Nanobody design against a Weeksellaceae peptidase domain protein

The target is the Peptidase S24/S26A/S26B/S26C domain-containing protein from Weeksellaceae.

Target sequence: MIKDKETVFFAKVSGDSLSGIGIFDGNLLVIQKGMLPVENDIIVVFLNDEYYVKKYKPSYKRNSSELKEIRLKSENPAYNDLYADENSEFFYWGLVTSNINIFR

Starting nanobody, numbered sequentially along the chain: QVQLQESGGGLVQAGGSLRLSCAASGSLSSDYNTGWYRQAPGKQREFVAISQIIWANYAGSVKGRFTISRDNAKNTVYLQMNSLEPEDTAVYYCNVVDGLDRYWGQGTQVTVSA

Predicted complex (target, then binder):
């Protein structure tokens, strides 16, 4: 019998690449791991020695459900989008389900 | 705590194959990420293969030759290495990421002779 566990953890935001959707430096993200993301989900990833919080924009190989590339979209126009392919050092850490503003 | 133990390294001729194993002991959730890294003498540790829920990722230099897999019933991760080249000579490290926790094995030596 396969053991089903949902795991939720927290991470503190550093930077402002998602300020356009109200996620600011110092916010506390609620992250759910073990879930497949769908297009437009906000996800936490590691790419090339850096951690990012970005919008998930997958693309697929022609006539296939197999991933070709992931565009990691910023919600702040001051930042460029990032791209990961099957040869990237890329970790999907989890899905951002909410964020917490801490005013004190 | 989680402990990782690699095995299966050794000396092999170019063109040969090896299968590395990484046994995990301790408490892991069912959705941990895993990978293999390697370090040649005098070089920085580099990514080899990563297995995760959405994708399997391989360094360009090993794509098509190496395959990462796992057996969740045994909490064991494998790296099948085919068509080995002398440039694959390194210490290979198993890596597990479970939430914010990151675990490393002790490493296993792979030596590929010409």
């Amino acid at each position: 019998m396969i053991k089903d566990k949902e795991t939720v953890f927290f991470a503190k935001v550093s930077g402002d690449s998602l300020s356009g959707i109200g996620i600011f430096d110092g916010n506390l993200l609620v992250i759910q791991k073990g879930m497949l993301p769908v297009e437009n989900d906000i996800i936490v990833v590691f790419l090339n020695d850096e951690y990012y919080v970005k919008k998930y924009k997958p693309s697929y190989k022609r006539n296939s459900s197999e991933l070709k590339e992931i565009r990691l979209k910023s919600e702040n126009p001051a930042y460029n989008d990032l791209y990961a392919d099957e040869n990237s050092e890329f970790f999907y850490w989890g899905l951002v389900t909410s964020n917490i503003n801490i005013f004190r | 705590q989680v402990q990782l133990q690699e095995s299966g390294g050794g000396l092999v001729q170019a063109g040969g194959s090896l299968r590395l194993s990484c046994a995990a002991s301790g408490s892991l959730s069912s959705d941990y990420n895993t990978g293999w890294y390697r370090q040649a003498p005098g070089k920085q540790r580099e990514f080899v293969a990563i297995s995760q829920i959405i994708w399997a990722n391989y360094a360009g230099s090993v794509k098509g030759r190496f395959t990462i897999s796992r057996d969740n019933a045994k909490n064991t991760v494998y790296l099948q290495m085919n068509s080995l080249e002398p440039e694959d000579t390194a210490v290979y490290y198993c890596n597990v990421v479970d939430g914010l926790d990151r675990y490393w094995g002790q490493g296993t030596q792979v030596t590929v002779s010409a």

All structures and effects on binding described here are computed predictions rather than measurements.

1. Can a candidate with I53R, A56G and D98G out-bind the starting nanobody, which serves as the template? No, it is predicted to fall far short. In the template, Ile53 rests against target Gly34, Leu36 and Tyr92, and Asp98 forms a salt bridge with target Lys33. The candidate cannot be placed reliably, so its contacts are unknown. Putting a charge on a nonpolar patch may hurt, as may loosening the loops with glycines.

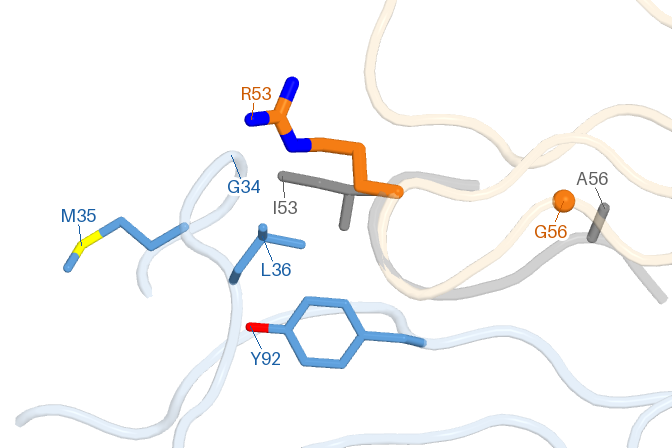
Changes I53R and A56G beside target Gly34, Leu36 and Tyr92, with old side chains gray, new ones orange and target residues blue. The close-ups each come from a single predicted structure, whose polar contacts are dashed; the description keeps to bonds found in a majority of the models.

2. What is the call on D31M, N95F and G99T: keep, cut or indifferent? Cut; predicted binding worsens greatly. Binder Asp31 pairs with target Lys33 and hydrogen-bonds to the backbone of target Gly34, and a methionine side chain can do neither. Binder Asn95 and Gly99 only graze the target. No dependable pose emerges, so blaming the lost acid remains an inference.

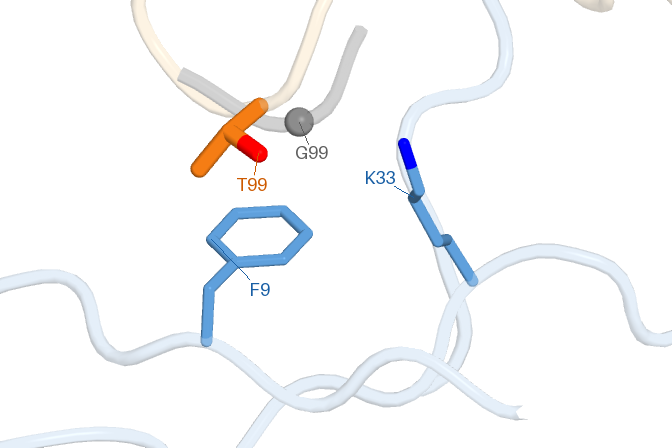
G99T, laid onto the template's pose, near target Phe9 and Lys33.

3. How do S30T, I54T, N57Q and G99Q rate as changes to binding? Very harmful, by prediction. Binder Ile54 sits against target Pro37, Phe90 and Tyr92, a nonpolar surface that probably suits threonine less well. Binder Asn57 bonds to the backbone of target Asp85, which the longer glutamine might overshoot. The candidate's position is too uncertain to check either idea.

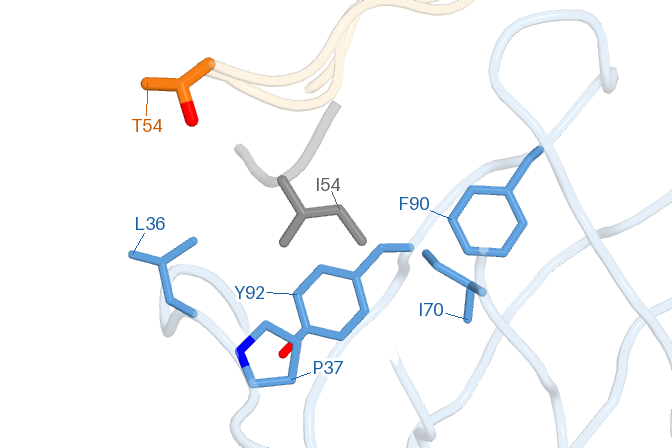
I54T, laid onto the template's pose, among target Pro37, Phe90 and Tyr92.

4. Are S29L, N33I, Q52I and G99T favorable or unfavorable for binding? Strongly unfavorable in the prediction, which finds no convincing complex. In the template, Ser29 hydrogen-bonds to target Lys33, while Asn33 and Gln52 bond to the backbone of the target strand carrying Tyr92. Leucine and isoleucine side chains cannot form such bonds, but whether lost polarity or altered shape matters more is unresolved.

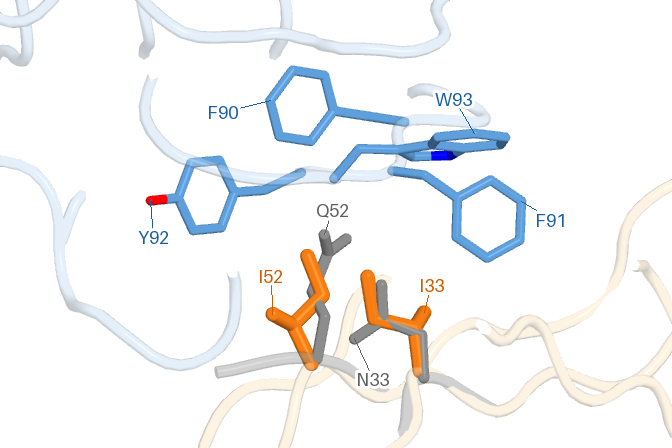
Q52I and N33I, laid onto the template's pose, along target Phe90 to Trp93.

5. Would I50L, I53L, N57E and A59S tighten or loosen the grip on the target? They are predicted to loosen it greatly, leaving no reliable pose. Binder Ile50 lies against target Glu89 and Phe91, and binder Asn57 against target Glu86. A glutamate at 57 could be repelled by this acidic stretch. The leucines keep the nonpolar character of isoleucine but branch differently, which may also disturb the fit.

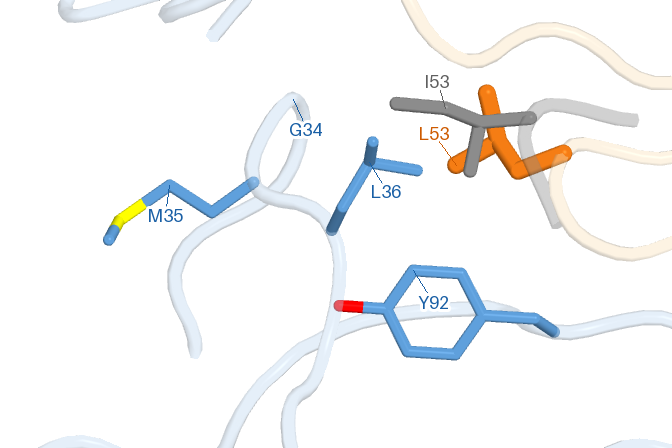
I53L beside target Gly34, Leu36 and Tyr92.

6. Does a candidate with W55Y, V97S and D98E lose or gain affinity relative to the template? It loses a great deal of predicted affinity. Binder Trp55 fills a broad site formed by target Leu67 to Ile70, Ala84 to Glu86, and Phe90, while binder Val97 touches target Phe91 and Trp93. The new contacts cannot be trusted, but a smaller ring and a polar serine would plausibly cover these surfaces less well.

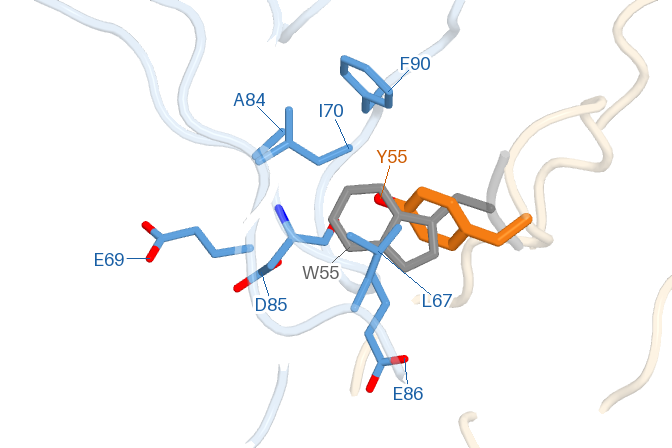
W55Y among target Leu67, Ile70, Glu86 and Phe90.

7. Can a candidate with N33L, I53R and G99A out-bind the template? No, its modelled binding is far weaker, and it has no settled position on the target. Binder Asn33 touches target Phe91, where leucine may have the wrong shape. Arginine again replaces the compact Ile53 beside target Leu36 and Tyr92, which makes it a suspect without isolating its effect.

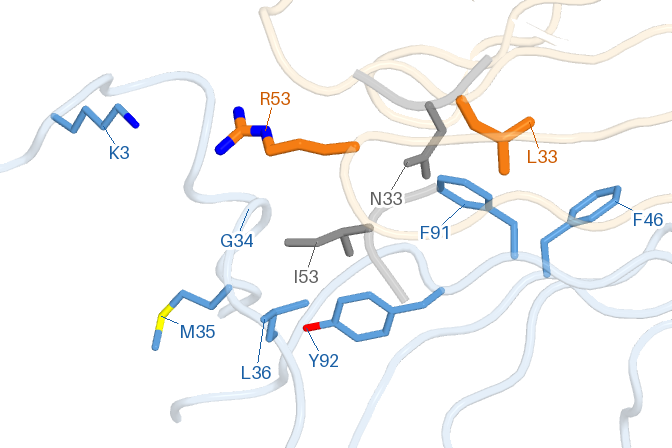
N33L and I53R near target Leu36, Phe91 and Tyr92.

8. Should I50N, Q52Y, W55N and Y58I be kept or cut, or do they make no difference? Cut; computed binding worsens sharply. Small, polar asparagines probably cannot replace the packing of binder Ile50 on target Phe91 or the wide coverage of binder Trp55. Binder Tyr58 bonds to target Glu86 and Asn87 through its backbone, which isoleucine could also do, though no credible pose is available to show it.

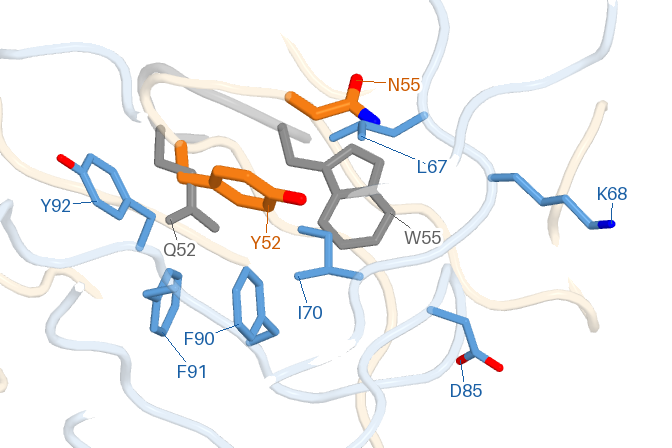
W55N and Q52Y near target Leu67, Ile70, Phe90 and Phe91.

9. How should D31W, I53W, D98Y and L100I be rated for binding? They are expected to be very harmful. Binder Asp31 and Asp98 both form salt bridges with target Lys33, and the aromatic replacements remove those charges while adding bulk. Binder Leu100, against target Phe9 and Trp93, also changes shape. The complex is too uncertain to separate lost attraction from crowding.

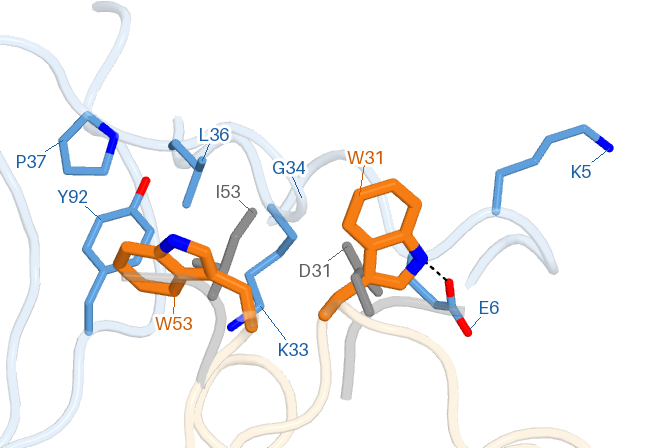
D31W and I53W near target Lys33, Gly34, Leu36 and Tyr92.

10. Is the combination of D31E, N33S and N57Q favorable or unfavorable? Highly unfavorable for predicted binding, with no trustworthy pose. Binder Asp31, Asn33 and Asn57 hydrogen-bond to the target backbone at Gly34, Tyr92 and Asp85, respectively. Each change preserves charge or polarity but alters length, suggesting that reach matters at one or more of these positions.

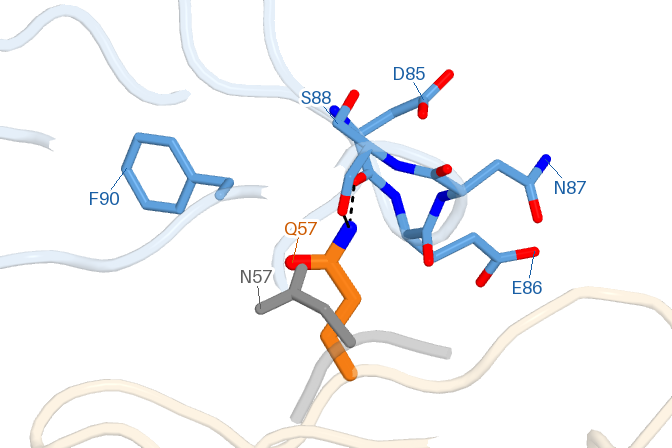
N57Q beside target Asp85 to Ser88 and Phe90.

11. Would S30Y, I53S, N57Y and N95S tighten or loosen the grip? Loosen it severely, according to the prediction. Serine offers little of the nonpolar surface that binder Ile53 presents to target Leu36 and Tyr92, and tyrosine may be too large where binder Asn57 meets target Asp85 and Glu86. Both readings rest on the template's contacts, since the candidate cannot be positioned with confidence.

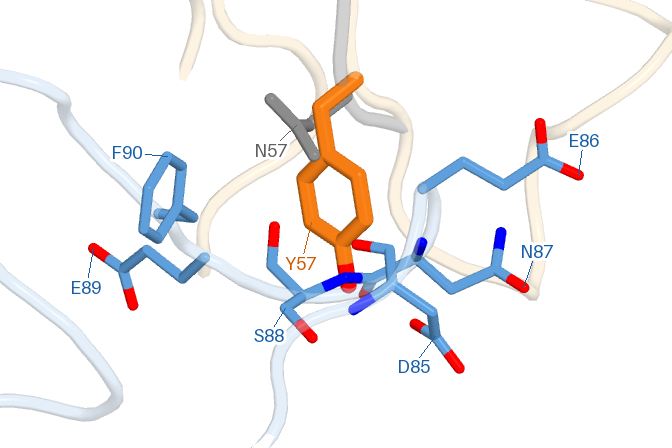
N57Y, laid onto the template's pose, beside target Asp85 to Phe90.

12. With W55R and R102K, does the candidate lose or gain affinity? It gains predicted affinity and becomes the template. In place of tryptophan's broad packing, binder Arg55 hydrogen-bonds to the backbone of target Leu67 and Lys68 and forms a salt bridge with target Glu86. Binder Arg102 only brushes the target, and Lys102 makes no lasting contact. Elsewhere, binder Asn57 gains a bond to the backbone of target Ser88, and binder Ile54 leaves target Phe90. A positive charge beside the acidic loop is a plausible source of the gain, though neither change is tested alone.

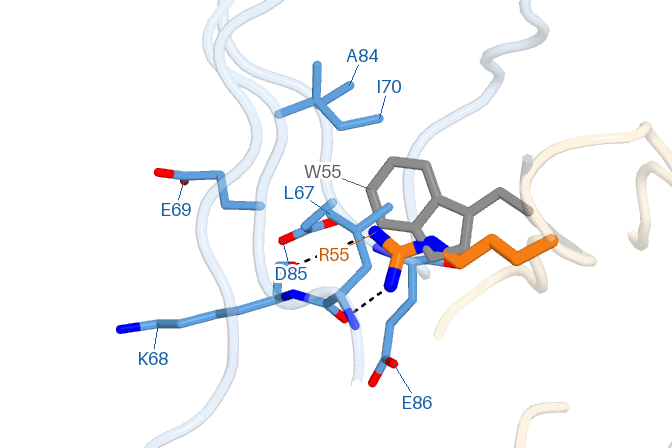
W55R among target Leu67, Lys68, Asp85 and Glu86.

13. Can a candidate with N33W, I50W, R55L and A59T out-bind this template? No, it is computed to fall far short, with no dependable placement. Leucine cannot reproduce the hydrogen bonds of binder Arg55 or its salt bridge to target Glu86. Binder Asn33 and Ile50 both touch target Phe91, so tryptophans at these positions may crowd the same ring.

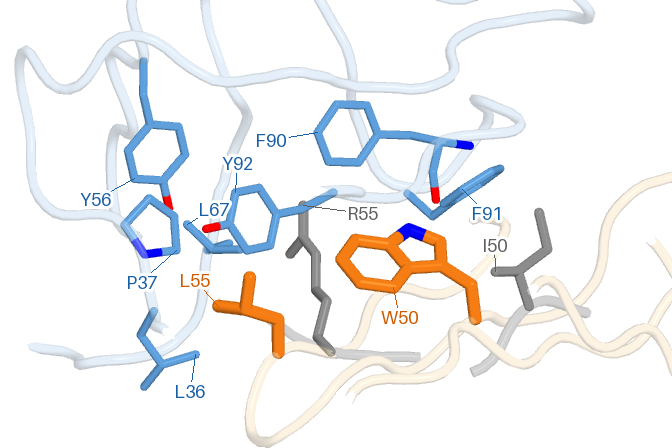
R55L and I50W near target Leu67, Phe90, Phe91 and Tyr92.

14. What is the call on N57G and L100S: keep, cut or indifferent? Cut; modelled binding is much worse. Binder Asn57 touches target Glu86 and bonds to the backbone of target Asp85 and Ser88, while binder Leu100 leans on target Phe9. Glycine has no side chain and serine is small and polar, so both sites probably lose contact, although no firm pose confirms this.

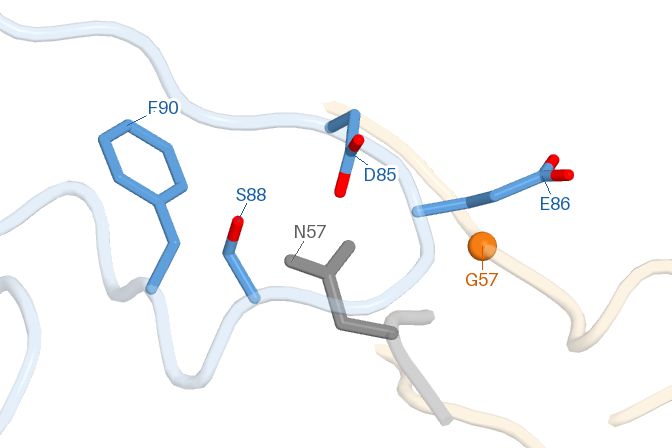
N57G beside target Asp85, Glu86, Ser88 and Phe90.

15. How do N33F, Q52G, I53E and V97I rate? Harmful to predicted binding. Binder Phe33 touches target Phe91 and Trp93 but loses asparagine's bond to the target Tyr92 backbone, and binder Ile97 adds a contact with target Phe46. Binder Gly52 and Glu53 hardly reach the surface their predecessors cover. Binder Asp31, Ile54 and Arg55 also lose interactions with target Gly34, Pro37 and Leu67, respectively. These losses apparently outweigh the added packing and a new salt bridge from binder Lys102 to target Asp49.

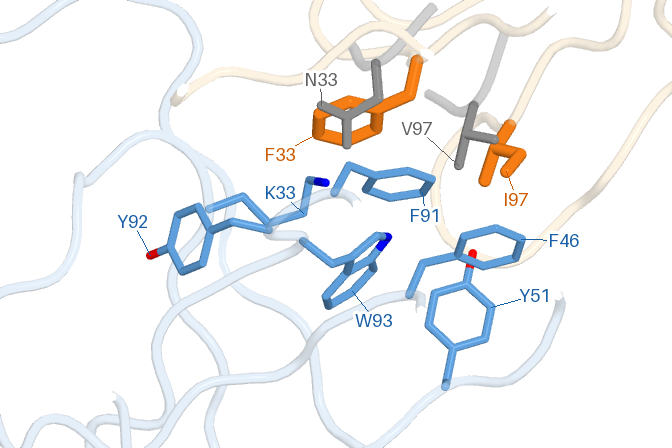
N33F and V97I near target Phe46, Phe91 and Trp93.

16. Are D31N, N33F, I54L and R55W favorable or unfavorable for binding? They are predicted to be very unfavorable. Neutral Asn31 in the binder gives up the salt bridge to target Lys33 and the bond to target Gly34. Binder Phe33 and Trp55 trade polar bonds for packing, and binder Leu54 gains target Leu67 and Phe90 while leaving Ile70. The extra nonpolar contact seems not to repay the lost bonds, though no single change can be blamed.

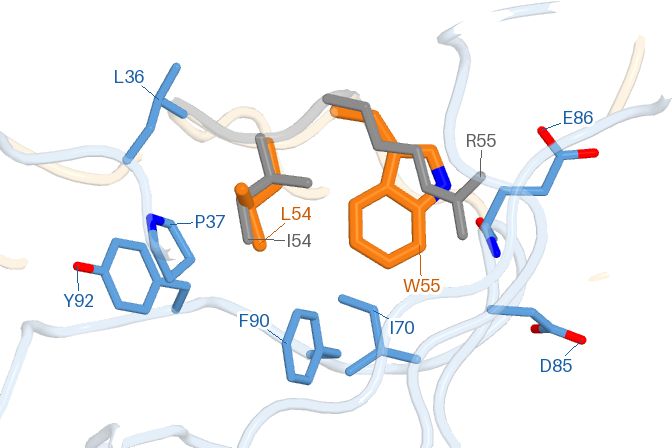
R55W and I54L near target Pro37, Ile70, Glu86 and Phe90.

17. Would N33V, R55W and N57T tighten or loosen the grip? They are predicted to tighten it, and this candidate becomes the template. Binder Val33 keeps contact with target Phe91 without asparagine's backbone bond. Binder Trp55 gives up arginine's polar bonds but spreads across target Leu67 to Ile70, Ala84 to Glu86, and Phe90. Binder Thr57 keeps the bond to target Ser88 and drops the one to Asp85, and binder Ser30 gains a bond to target Asp4. Since R55W also appears in candidate 16, where the ring covers less, its value probably depends on the accompanying changes.

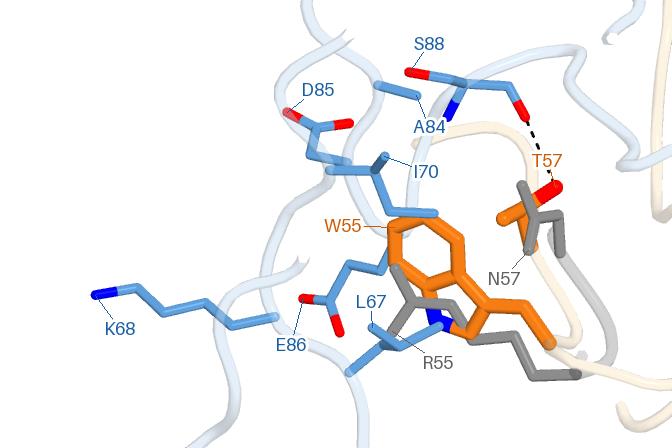
R55W and N57T among target Leu67, Ile70, Glu86 and Ser88.

18. Does a candidate with V33F and W55F lose or gain affinity relative to the template? It loses heavily in predicted affinity. The smaller ring of binder Phe55 no longer reaches target Lys68, Glu69 or Ala84. Binder Phe33 adds target Trp93 to its contact with Phe91, but binder Ser30 parts from target Asp4. An underfilled site at 55, excess bulk at 33, or both could explain the loss.

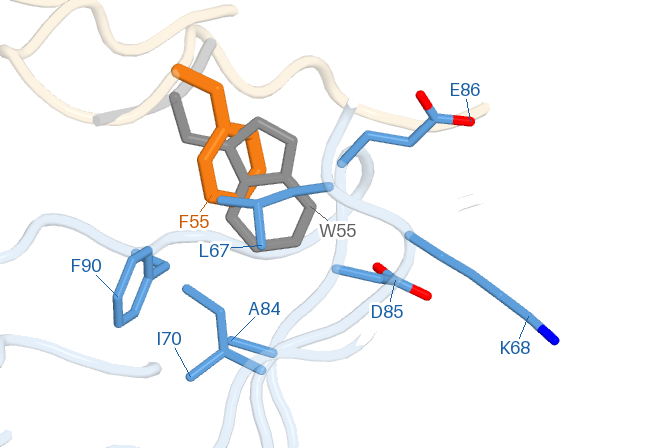
W55F among target Leu67, Lys68, Ile70, Ala84 and Phe90.

19. Can a candidate with Q52G, I53V, A56I and Y58H out-bind the template? Yes, it is predicted to, and its changes are carried forward. Binder Gly52 loses glutamine's bond to the target Tyr92 backbone, and binder Val53 keeps target Tyr92 but releases Leu36. Binder Ile56 only skims target Glu86, as alanine does, and binder His58 retains the backbone bonds to target Glu86 and Asn87. Binder Ile54 newly reaches target Tyr56, while binder Ser30 loses target Asp4. With more lost than added, the contacts do not explain the gain.

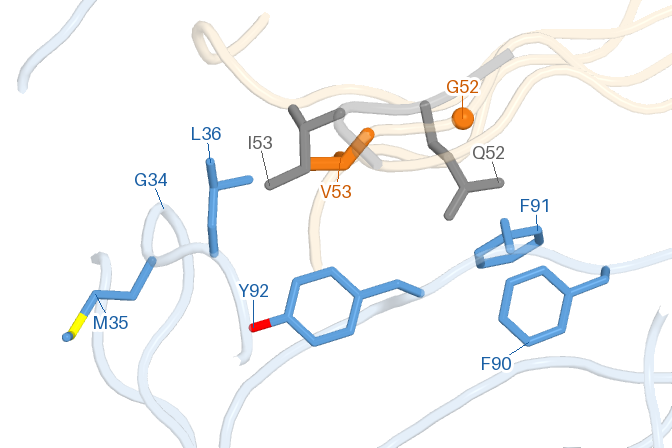
I53V and Q52G near target Leu36, Phe91 and Tyr92.

Candidate 19 is the best design overall and is predicted to bind far better than the starting nanobody, with a confidently modelled interface. It carries N33V, Q52G, I53V, A56I, N57T, Y58H and R102K, with position 55 back to its original tryptophan.

Final sequence: QVQLQESGGGLVQAGGSLRLSCAASGSLSSDYVTGWYRQAPGKQREFVAISGVIWITHAGSVKGRFTISRDNAKNTVYLQMNSLEPEDTAVYYCNVVDGLDKYWGQGTQVTVSA

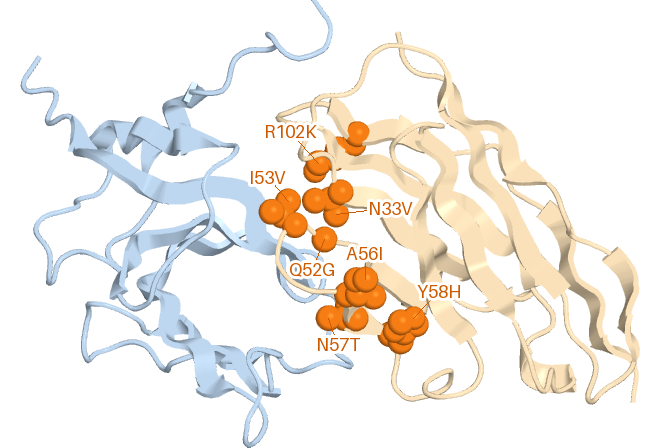
The final complex, with the target pale blue, the binder pale orange and side chains that differ from the start as orange spheres.

The predictions favor a binder that covers the target's aromatic strand, Phe90 to Trp93, with modestly sized nonpolar side chains. Binder Val33, Ile50 and Val97 meet target Phe91, binder Val53 and Ile54 meet target Tyr92, and binder Leu100 meets target Phe9 and Trp93. At binder position 55, they favor a side chain that spans target Leu67 and Glu86, either tryptophan through broad packing or arginine through polar bonds.

Around this core, they favor keeping binder Asp31 opposite target Lys33 and a short polar residue, threonine or asparagine, at 57. The target's acidic loop is also held by the backbone of binder position 58 and by framework residues Tyr37, Phe47 and Lys63, which no candidate varies. Binder position 52 can do without a side chain in the final setting.

The predictions argue against aromatic residues at binder position 33, charged ones at 53, smaller ones at 55, and replacing Asp31. Every candidate combines several changes, so these preferences are inferred from patterns rather than shown one residue at a time.